Interviewer: The target is a WhiB family transcriptional regulator from *Streptomyces triticirhizae*, and the binder is an antibody Fv with a heavy chain (HC) and a light chain (LC).
Target sequence: MDATGSPQPACTGLDLRAFFPKPSDLGERPTAPERYALAVCAVCPIRRRCLRDDLNAATDLSDVNGVFGGLRQAERREIIRARAQAAKDTEVAK
Starting HC and LC, each numbered straight along its chain: VH: QVQLVQSGAEVKKPGASVKVSCKASGYTFYDYAISWVRQAPGQGLEWMGWILSEAGRTSYNQKLQGRVTMTTDTSTSTAYMELRSLRSDDTAVYYCARIGVSPIIEDQYWGQGTLVTVSS VL: DIVMTQSPDSLAVSLGERATINCKSSQSFDSDEYVNPDLTWYQQKPGQPPKLLIYWASTRASGVPDRFSGSGSGTDFTLTISSLQAEDVAVYYCQSNEGGPYTFGQGTKLEIK

Here is the predicted structure of the unmutated complex.
Amino acid sequence: MDATGSPQPACTGLDLRAFFPKPSDLGERPTAPERYALAVCAVCPIRRRCLRDDLNAATDLSDVNGVFGGLRQAERREIIRARAQAAKDTEVAK
Amino acid sequence: QVQLVQSGAEVKKPGASVKVSCKASGYTFYDYAISWVRQAPGQGLEWMGWILSEAGRTSYNQKLQGRVTMTTDTSTSTAYMELRSLRSDDTAVYYCARIGVSPIIEDQYWGQGTLVTVSS
Amino acid sequence: DIVMTQSPDSLAVSLGERATINCKSSQSFDSDEYVNPDLTWYQQKPGQPPKLLIYWASTRASGVPDRFSGSGSGTDFTLTISSLQAEDVAVYYCQSNEGGPYTFGQGTKLEIK
């Protein structure tokens, strides 16, 4: 628990560069550096909140880098693409 | 073939300690977390803690009151769970489980369980 | 700590019929269209360790038959077995993977009627 009573991220105190490995593509197995970061996220008590906050902060695909919230770069970019497509569909329907 | 093989059943007296081992094979041990879960006879599951195999980083269930220590030995691909100051209500089957990096990518694997009986 | 409450405690269902098991959390897994709740369902047969059935509230784990499905959001989650088979006799647990500790529900025993 941190000073506010919220659970600390599992990555607290680790070298942040470990969370920006060379990305793999969808359909490939994660690289060894990616698996390290994913394993830390897999046990994180705030994984879902971390993922949501990262996705909400992104304005385009160039903002989506590294491993966050238990997902690789490629997986999070796919979510952003889907969100952008849904927004276009809603705009056209208006 | 991913396998987690746990040490054998133990009988302990109150106040003693127990250290259960969990030997992993069939995967790169230090890439994954190990979770420990226990189950008292006829009761539900209780999460005890996890350990990141490479970093040695841990998180424990506070209800265990600091009586638990989890460690790993990467040279033997073995995780350990030690529970100290045993009480009769610590009688349970103790499981280790490998946490996948993502359930989309990898399955969970569980040890066979270790019965620890605490009685005077 | 988050409390996970299952209902019913036990359930008897005829072969081929639908079984429904509920899990209620003491805290909301707030709604988000793109990020599923981190809620897990396990099956446990006598003398065996738990087996992962459903992760992220609604996604079946590899090798889990189509008759198993998960749904829900917020505080209310459901595991459904659409056509009960004999091998489905087990105790079922939900678990929160948010907010540590990673709390299990108390379990629901499923039996053949």

Designer: Every structure and every verdict on binding here is computed from predicted models; nothing has been measured.

Interviewer: Consider V35G in the first LC loop. LC Val35 bonds through its backbone to target Arg48 and packs its side chain on target Arg48 and Leu51. Does the substitution raise, lower, or preserve binding to the target?

Designer: It is predicted to lower it, so the starting design remains the running best. Gly35 only grazes target Arg48, and nearby contacts from LC Asp30 and Glu98 to that arginine disappear too. Glycine has no side chain to pack with, which probably explains much of the loss.

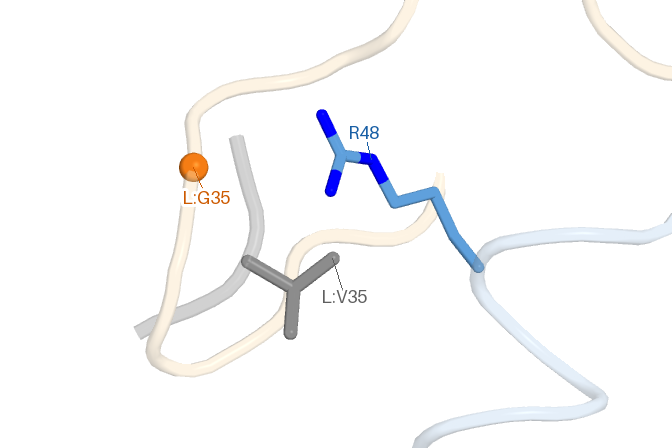
LC V35G beside target Arg48, with the old side chain gray, the new residue orange, the target blue, and the old binder laid onto the new pose. Each close-up shows one of several predicted models, with close polar atoms joined by dashes; some don't hold up in repeat predictions, and the text doesn't count them.

Interviewer: Next, two substitutions together: HC W50L and LC Y34W. HC Trp50, in the second HC loop, packs on target Ala10 and Val43 and bonds to the backbone of Val43. LC Tyr34 packs on target Ile79 and Arg83. Could the pair give the binder a tighter hold?

Designer: No, a looser hold is predicted, and neither is kept. Leu50 still packs on target Val43 but has lost Ala10 and the hydrogen bond, which a leucine side chain cannot make. Trp34 keeps Arg83 and loses Ile79. The whole pose shifts, costing LC hydrogen bonds to target Pro45, Val43 and Arg48 while adding a few contacts elsewhere. The variant can't say which substitution matters more.

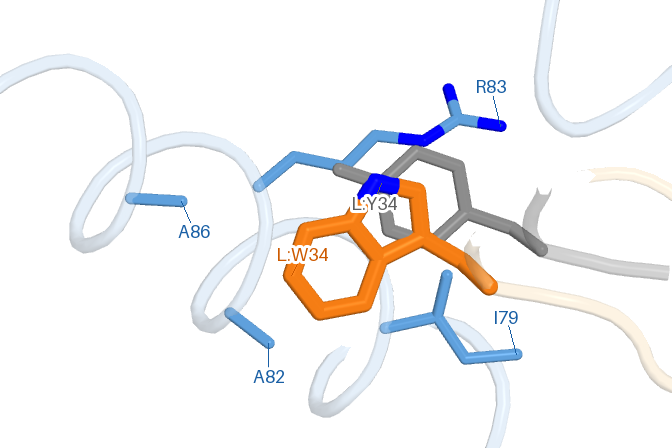
LC Y34W with target Ile79, Ala82, Arg83 and Ala86.

Interviewer: Now three LC substitutions in the first loop: D30E, Y34M and D38W. Asp30 forms a salt bridge with target Arg52 and a backbone bond to Arg48, Tyr34 sits on Ile79 and Arg83, and Asp38 forms a salt bridge with Arg47. Do they strengthen or weaken the complex?

Designer: They weaken it by a wide margin, according to the models, and the running best stands. The prediction no longer settles on a reliable pose, so there are no new contacts to interpret. Replacing Asp38 with tryptophan does remove a negative charge facing an arginine, a plausible contributor, but the three effects can't be separated.

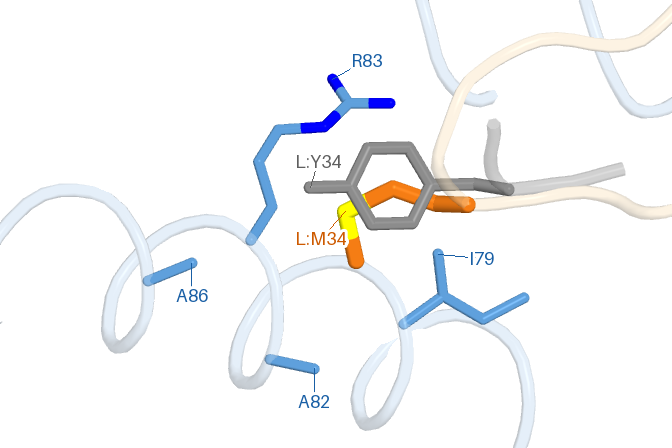
LC Y34M with target Ile79, Ala82, Arg83 and Ala86.

Interviewer: Then HC I104H with LC P37E and G99N. HC Ile104, in the third HC loop, has no lasting target contact, and LC Pro37 just brushes target Arg48. LC Gly99, in the third LC loop, shares a backbone-to-backbone bond with target Pro45. Is the binder left binding better or worse than the running best?

Designer: Better, by prediction, and all three substitutions carry forward. Asn99 keeps the bond to target Pro45 and adds one to Arg49, which suits a polar side chain that can hydrogen-bond. His104 and Glu37 touch the target no more than their predecessors did. HC Asp31 and Tyr32 now pack on target Arg35. Asn99 offers the most visible gain, though the credit stays shared.

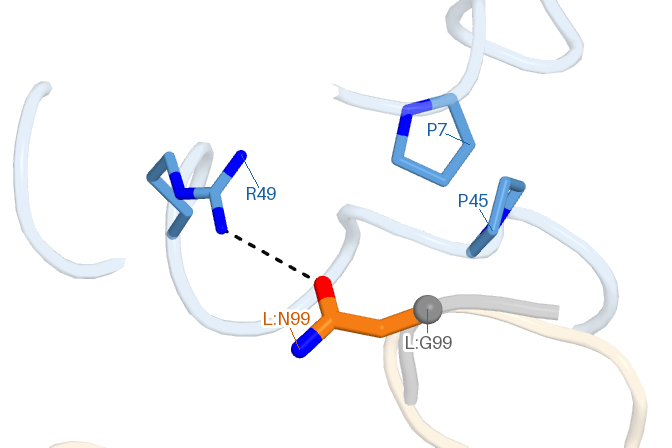
LC G99N with target Pro7, Pro45 and Arg49.

Interviewer: Two HC substitutions follow, Y32E and E106D. Tyr32, in the first loop, packs on target Arg35. Glu106, in the third, has no steady partner in the running best. Predict the consequence for target engagement.

Designer: Probably stronger engagement, and both are carried forward. The contacts don't show why. Glu32 merely skims target Ala39, Asp106 still reaches nothing steadily, and HC Trp50 even loses its bond to the backbone of target Val43. An acidic residue near a target rich in arginine may help through charge at longer range, but that is a guess.

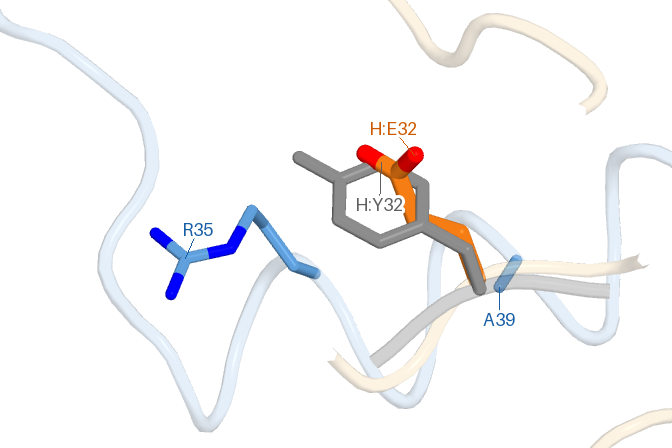
HC Y32E with target Arg35 and Ala39.

Interviewer: LC N99D changes that third-loop position again. In the running best, Asn99 holds the backbone bond with target Pro45. Is this variant a stronger or weaker binder?

Designer: Weaker, the models suggest, so Asn99 stays. Asp99 only skims target Pro45 and Arg49, and the backbone bond is gone. HC Trp50 also comes off target Ala10. Negative charge near an arginine sounds attractive, yet no salt bridge forms here; the lost bond is the likelier reason.

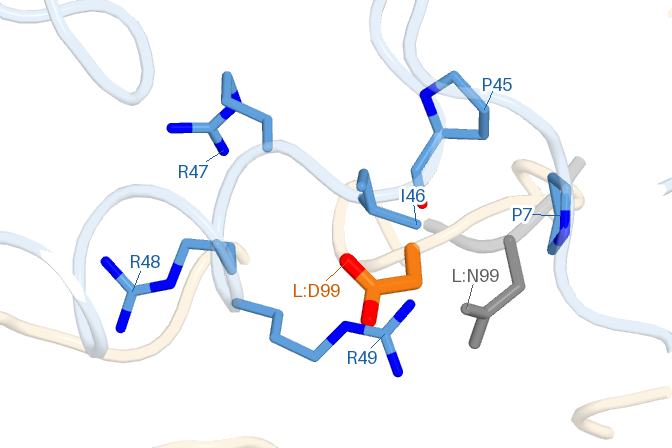
LC N99D with target Pro7, Pro45, Ile46, Arg47, Arg48 and Arg49.

Interviewer: Consider HC E54S and Q108D together with LC D30E. HC Glu54 packs on target Tyr36, HC Gln108 has no steady contact, and LC Asp30 holds target Arg48 and Arg52. Do they raise, lower, or preserve binding?

Designer: Binding is predicted to be lower, and none is kept. Yet Ser54 still packs on target Tyr36, and Glu30 retains both of the old contacts. The one listed loss is HC Trp50's packing on target Ala10. That is thin evidence, so the cause stays open among the three.

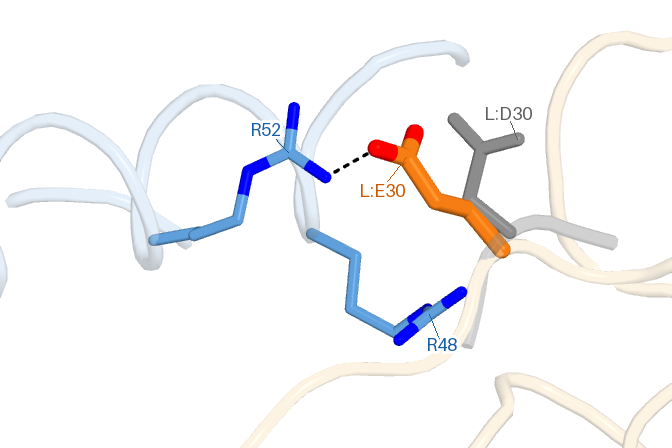
LC D30E with target Arg48 and Arg52.

Interviewer: HC V101T is on its own. Val101, in the third HC loop, packs on target Leu38 and Ala39. Could threonine there give a tighter hold?

Designer: No, the predicted hold stays similar, and the running best is unchanged. Thr101 keeps target Leu38 and loses Ala39, while HC Trp50 loses Ala10. Threonine is close to valine in size but more polar, which probably explains why it is tolerated without adding anything.

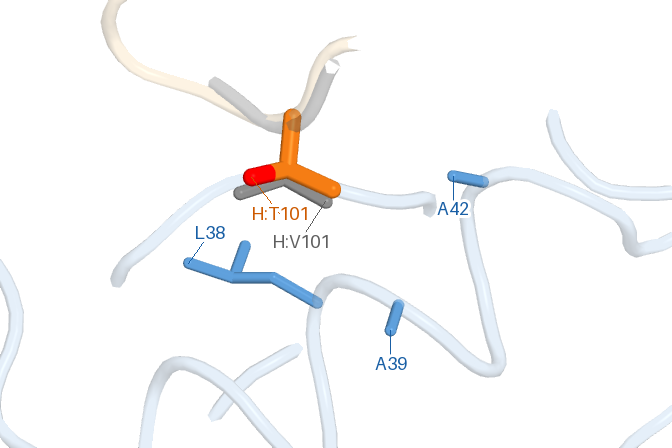
HC V101T with target Leu38, Ala39 and Ala42.

Interviewer: The same V101T now comes with HC P103G and LC D30E. HC Pro103 packs on target Pro30; Val101 and LC Asp30 have the contacts already described. Does the set strengthen or weaken the complex?

Designer: It weakens it, by prediction, and is not adopted. Gly103 has no steady contact, as one might expect without a side chain to pack on target Pro30. Thr101 keeps Leu38, Glu30 keeps both arginine contacts, and LC Glu98 stops packing on Arg48. V101T alone came out about even, so suspicion moves to the other two, without separating them.

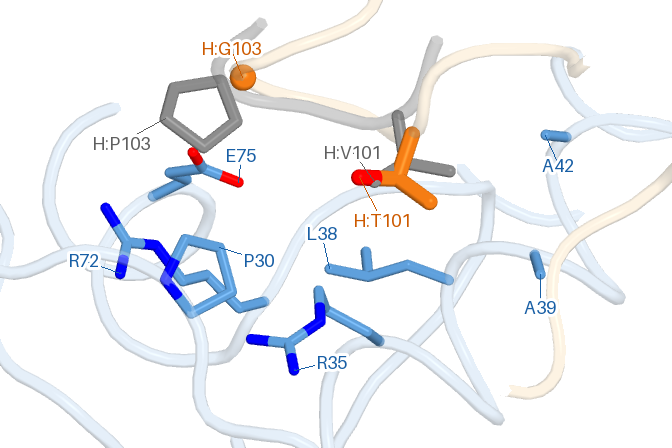
HC V101T and P103G with target Pro30, Arg35, Leu38, Ala39, Ala42, Arg72 and Glu75.

Interviewer: Tell me whether LC Y34F leaves the binder better or worse off than the running best. Tyr34 currently packs on target Arg83.

Designer: Neither; predicted binding looks about equal, and tyrosine is retained. Phe34 packs on target Arg83 and Ile79. The aromatic ring survives the substitution, so it is probably what counts in this pose, more than the hydroxyl.

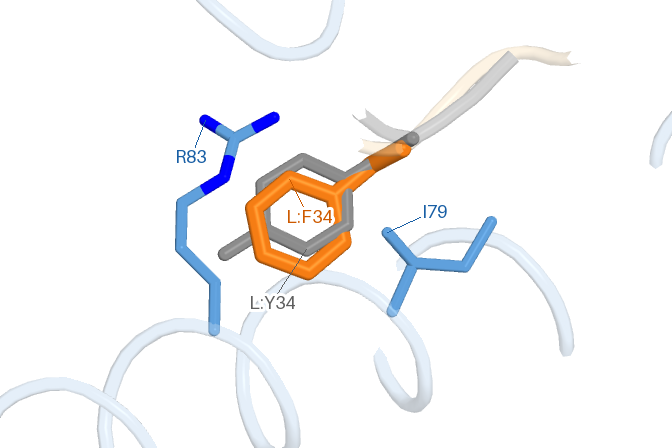
LC Y34F with target Ile79 and Arg83.

Interviewer: Predict the consequence of HC P103F with LC V35T. Pro103 packs on target Pro30, and LC Val35 has its backbone bond to Arg48 plus packing on Arg48 and Leu51.

Designer: Probably much weaker engagement, so both are dropped. Phe103 finds no steady contact. Thr35 hydrogen-bonds to target Arg48 but no longer packs there or on Leu51, perhaps because it is more polar than valine. LC Asn99's bond with Pro45 and HC Trp50's packing on Ala10 also go. The blame can't be divided.

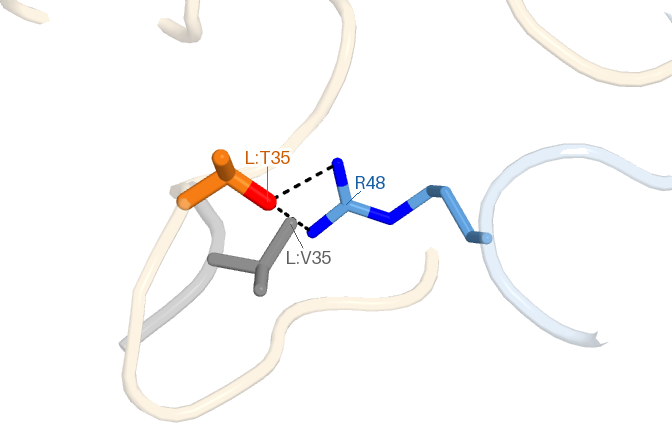
LC V35T beside target Arg48, with the old binder laid onto the new pose.

Interviewer: HC V101T returns, this time with LC S31E. Val101 packs on target Leu38 and Ala39, and LC Ser31 lightly touches Arg48 and Arg52. Is this variant stronger or weaker than the running best?

Designer: Neither; it is modelled about on par, and the running best stays put. Thr101 keeps both of its partners. Glu31 skims only target Arg48, although neighboring LC Glu33 gains a salt bridge with Arg83. HC Trp50 loses Ala10. The added negative charge doesn't itself pair with an arginine, which may be why it brings no benefit.

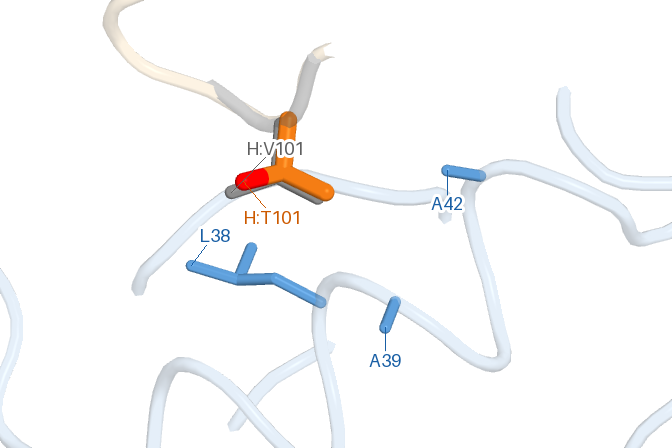
HC V101T with target Leu38, Ala39 and Ala42.

Interviewer: Consider HC I105A and Q108D with LC D30E. The two HC residues have no steady target contact; LC Asp30 holds Arg48 and Arg52. Is binding raised, lowered, or preserved?

Designer: Lowered, the predictions say, and nothing carries forward. The contacts don't explain it: Glu30 keeps both interactions, the HC replacements remain out of contact, and HC Pro103 even gains packing on target Leu71.

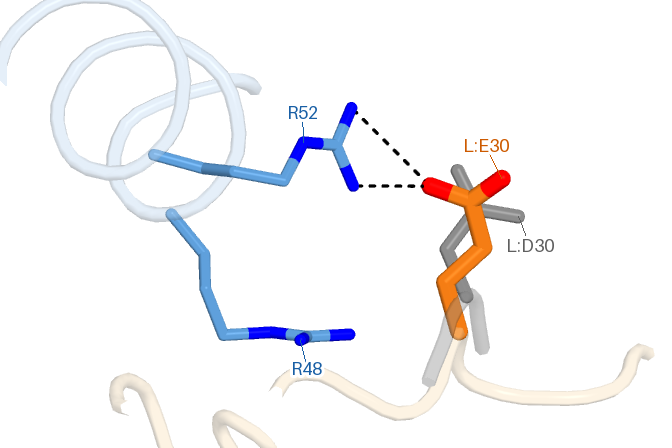
LC D30E with target Arg48 and Arg52.

Interviewer: Could HC D107F give the binder a tighter hold? Asp107 is in the third HC loop, with no steady target contact.

Designer: Yes, a tighter hold is predicted, and the substitution becomes part of the running best. Phe107 doesn't touch the target either. Instead, HC His104 now packs on target Ala42 and bonds to its backbone, and HC Ser102 packs on Pro30, while Trp50 loses Ala10. The likely effect is indirect, with the bulky aromatic residue resettling the loop.

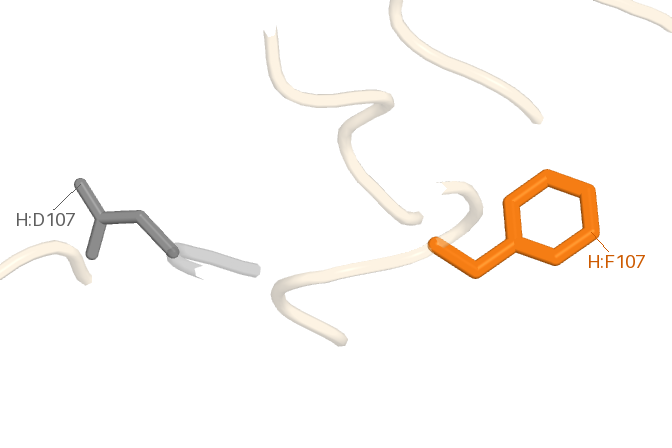
HC D107F, with the old binder laid onto the new pose and no target residue close enough to draw.

Interviewer: HC H104E targets that histidine. His104 now bonds to the backbone of target Ala42, packs on Ala42 and Arg47, and hydrogen-bonds to Arg47. Does glutamate strengthen or weaken the complex?

Designer: It weakens it, by prediction, and histidine stays. Glu104 has no steady contact, despite a charge that should suit target Arg47. HC Asp106 forms a salt bridge with that arginine instead, but the LC backbone bonds from Asp30 and Val35 to Arg48 are lost. Losing histidine's several contacts probably outweighs the new pairing.

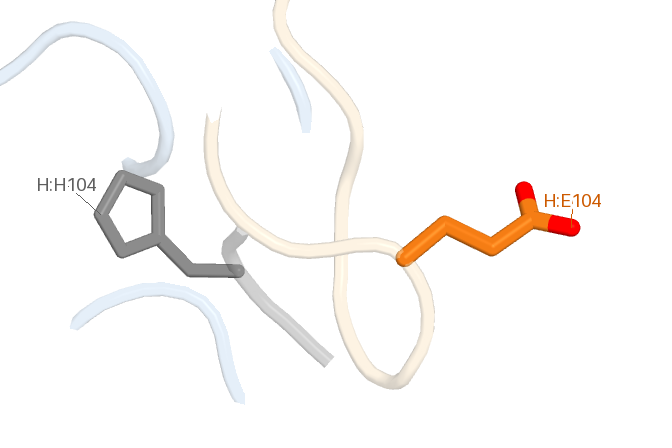
HC H104E, with the old binder laid onto the new pose and no target residue close enough to draw.

Interviewer: Now HC H104R with LC Y34F and E37P. His104 has the contacts just described. LC Tyr34 packs on target Leu55, Ile79 and Arg83 and bonds to Asn56, while Glu37 barely meets Arg48. Better or worse than the running best?

Designer: Worse, the models indicate, so all three are left out. Arg104 keeps the bond to the Ala42 backbone and the packing, but sits close to target Arg47, where like charges should repel. Phe34 shifts onto Ala82, Arg83 and Ala86, giving up Asn56. Pro37 changes little by contact. Y34F was neutral earlier, but against a different background, so the cause remains shared.

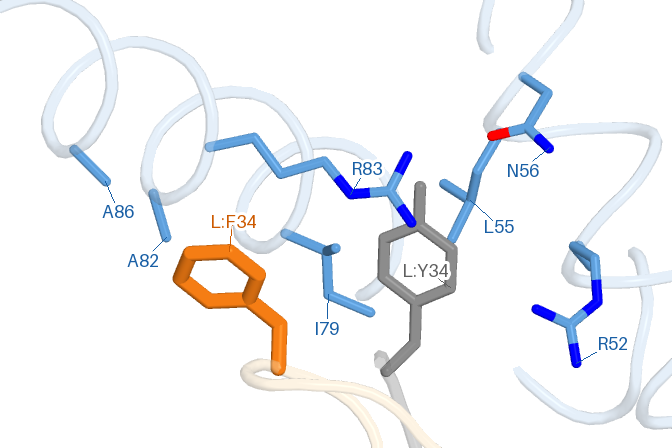
LC Y34F with target Arg52, Leu55, Asn56, Ile79, Ala82, Arg83 and Ala86.

Interviewer: Predict the consequence of HC L52N with R57S, both in the second HC loop. Leu52 packs on target Ala39 and Val40. Arg57 bonds to the backbones of Ala10 and Thr12 and packs on Leu14.

Designer: Probably far weaker engagement, and the running best is untouched. No dependable pose emerges, so the new contacts can't be read. Polar asparagine is a poor match for an apolar patch, and serine is much shorter than arginine; either could contribute.

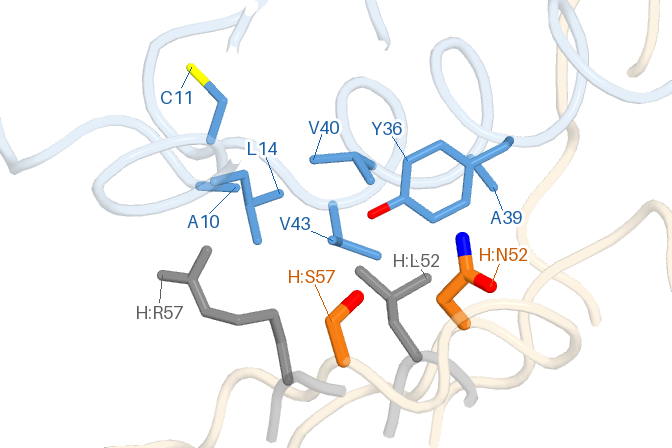
HC L52N and R57S with target Ala10, Cys11, Leu14, Tyr36, Ala39, Val40 and Val43.

Interviewer: Which design comes out on top?

Designer: The one completed by HC D107F, which also carries HC Y32E, I104H and E106D and LC P37E and G99N. It is predicted to bind far better than the start.
Best design, HC and LC: VH: QVQLVQSGAEVKKPGASVKVSCKASGYTFYDEAISWVRQAPGQGLEWMGWILSEAGRTSYNQKLQGRVTMTTDTSTSTAYMELRSLRSDDTAVYYCARIGVSPHIDFQYWGQGTLVTVSS VL: DIVMTQSPDSLAVSLGERATINCKSSQSFDSDEYVNEDLTWYQQKPGQPPKLLIYWASTRASGVPDRFSGSGSGTDFTLTISSLQAEDVAVYYCQSNENGPYTFGQGTKLEIK

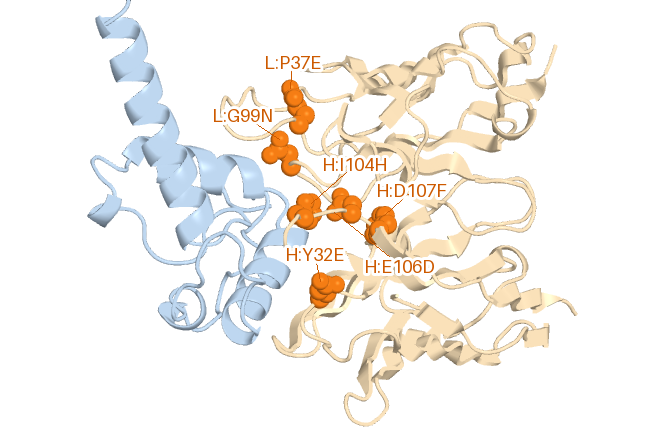
The whole complex, target pale blue and binder pale orange, with side chains that differ from the start shown as orange spheres.

Interviewer: So what does this target want from a binder?

Designer: The predictions favor acidic side chains facing its arginines: HC Asp31 toward Arg35, and LC Asp30, Asp38 and Glu98 toward Arg52, Arg47 and Arg48. Charge alone isn't enough, since aspartate at LC 99 and glutamate at HC 104 both fare worse. Asparagine suits LC 99, and histidine suits HC 104 once Phe107 is present; arginine there faces like charge, though it was only tried in company.

They also favor apolar side chains at HC 52 and LC 35, an aromatic ring at LC 34, and a small, largely apolar residue at HC 101, where threonine is tolerated. HC Trp50 and Arg57 look worth keeping, but their replacements were never tested alone. The same doubt covers LC D30E, which keeps its contacts yet appears only in sets that fall behind. Best avoided are glycine at LC 35 and, more tentatively, polar or shortened side chains at HC 52 and 57. And residues out of contact still deserve attention: HC Phe107 appears to help without touching the target.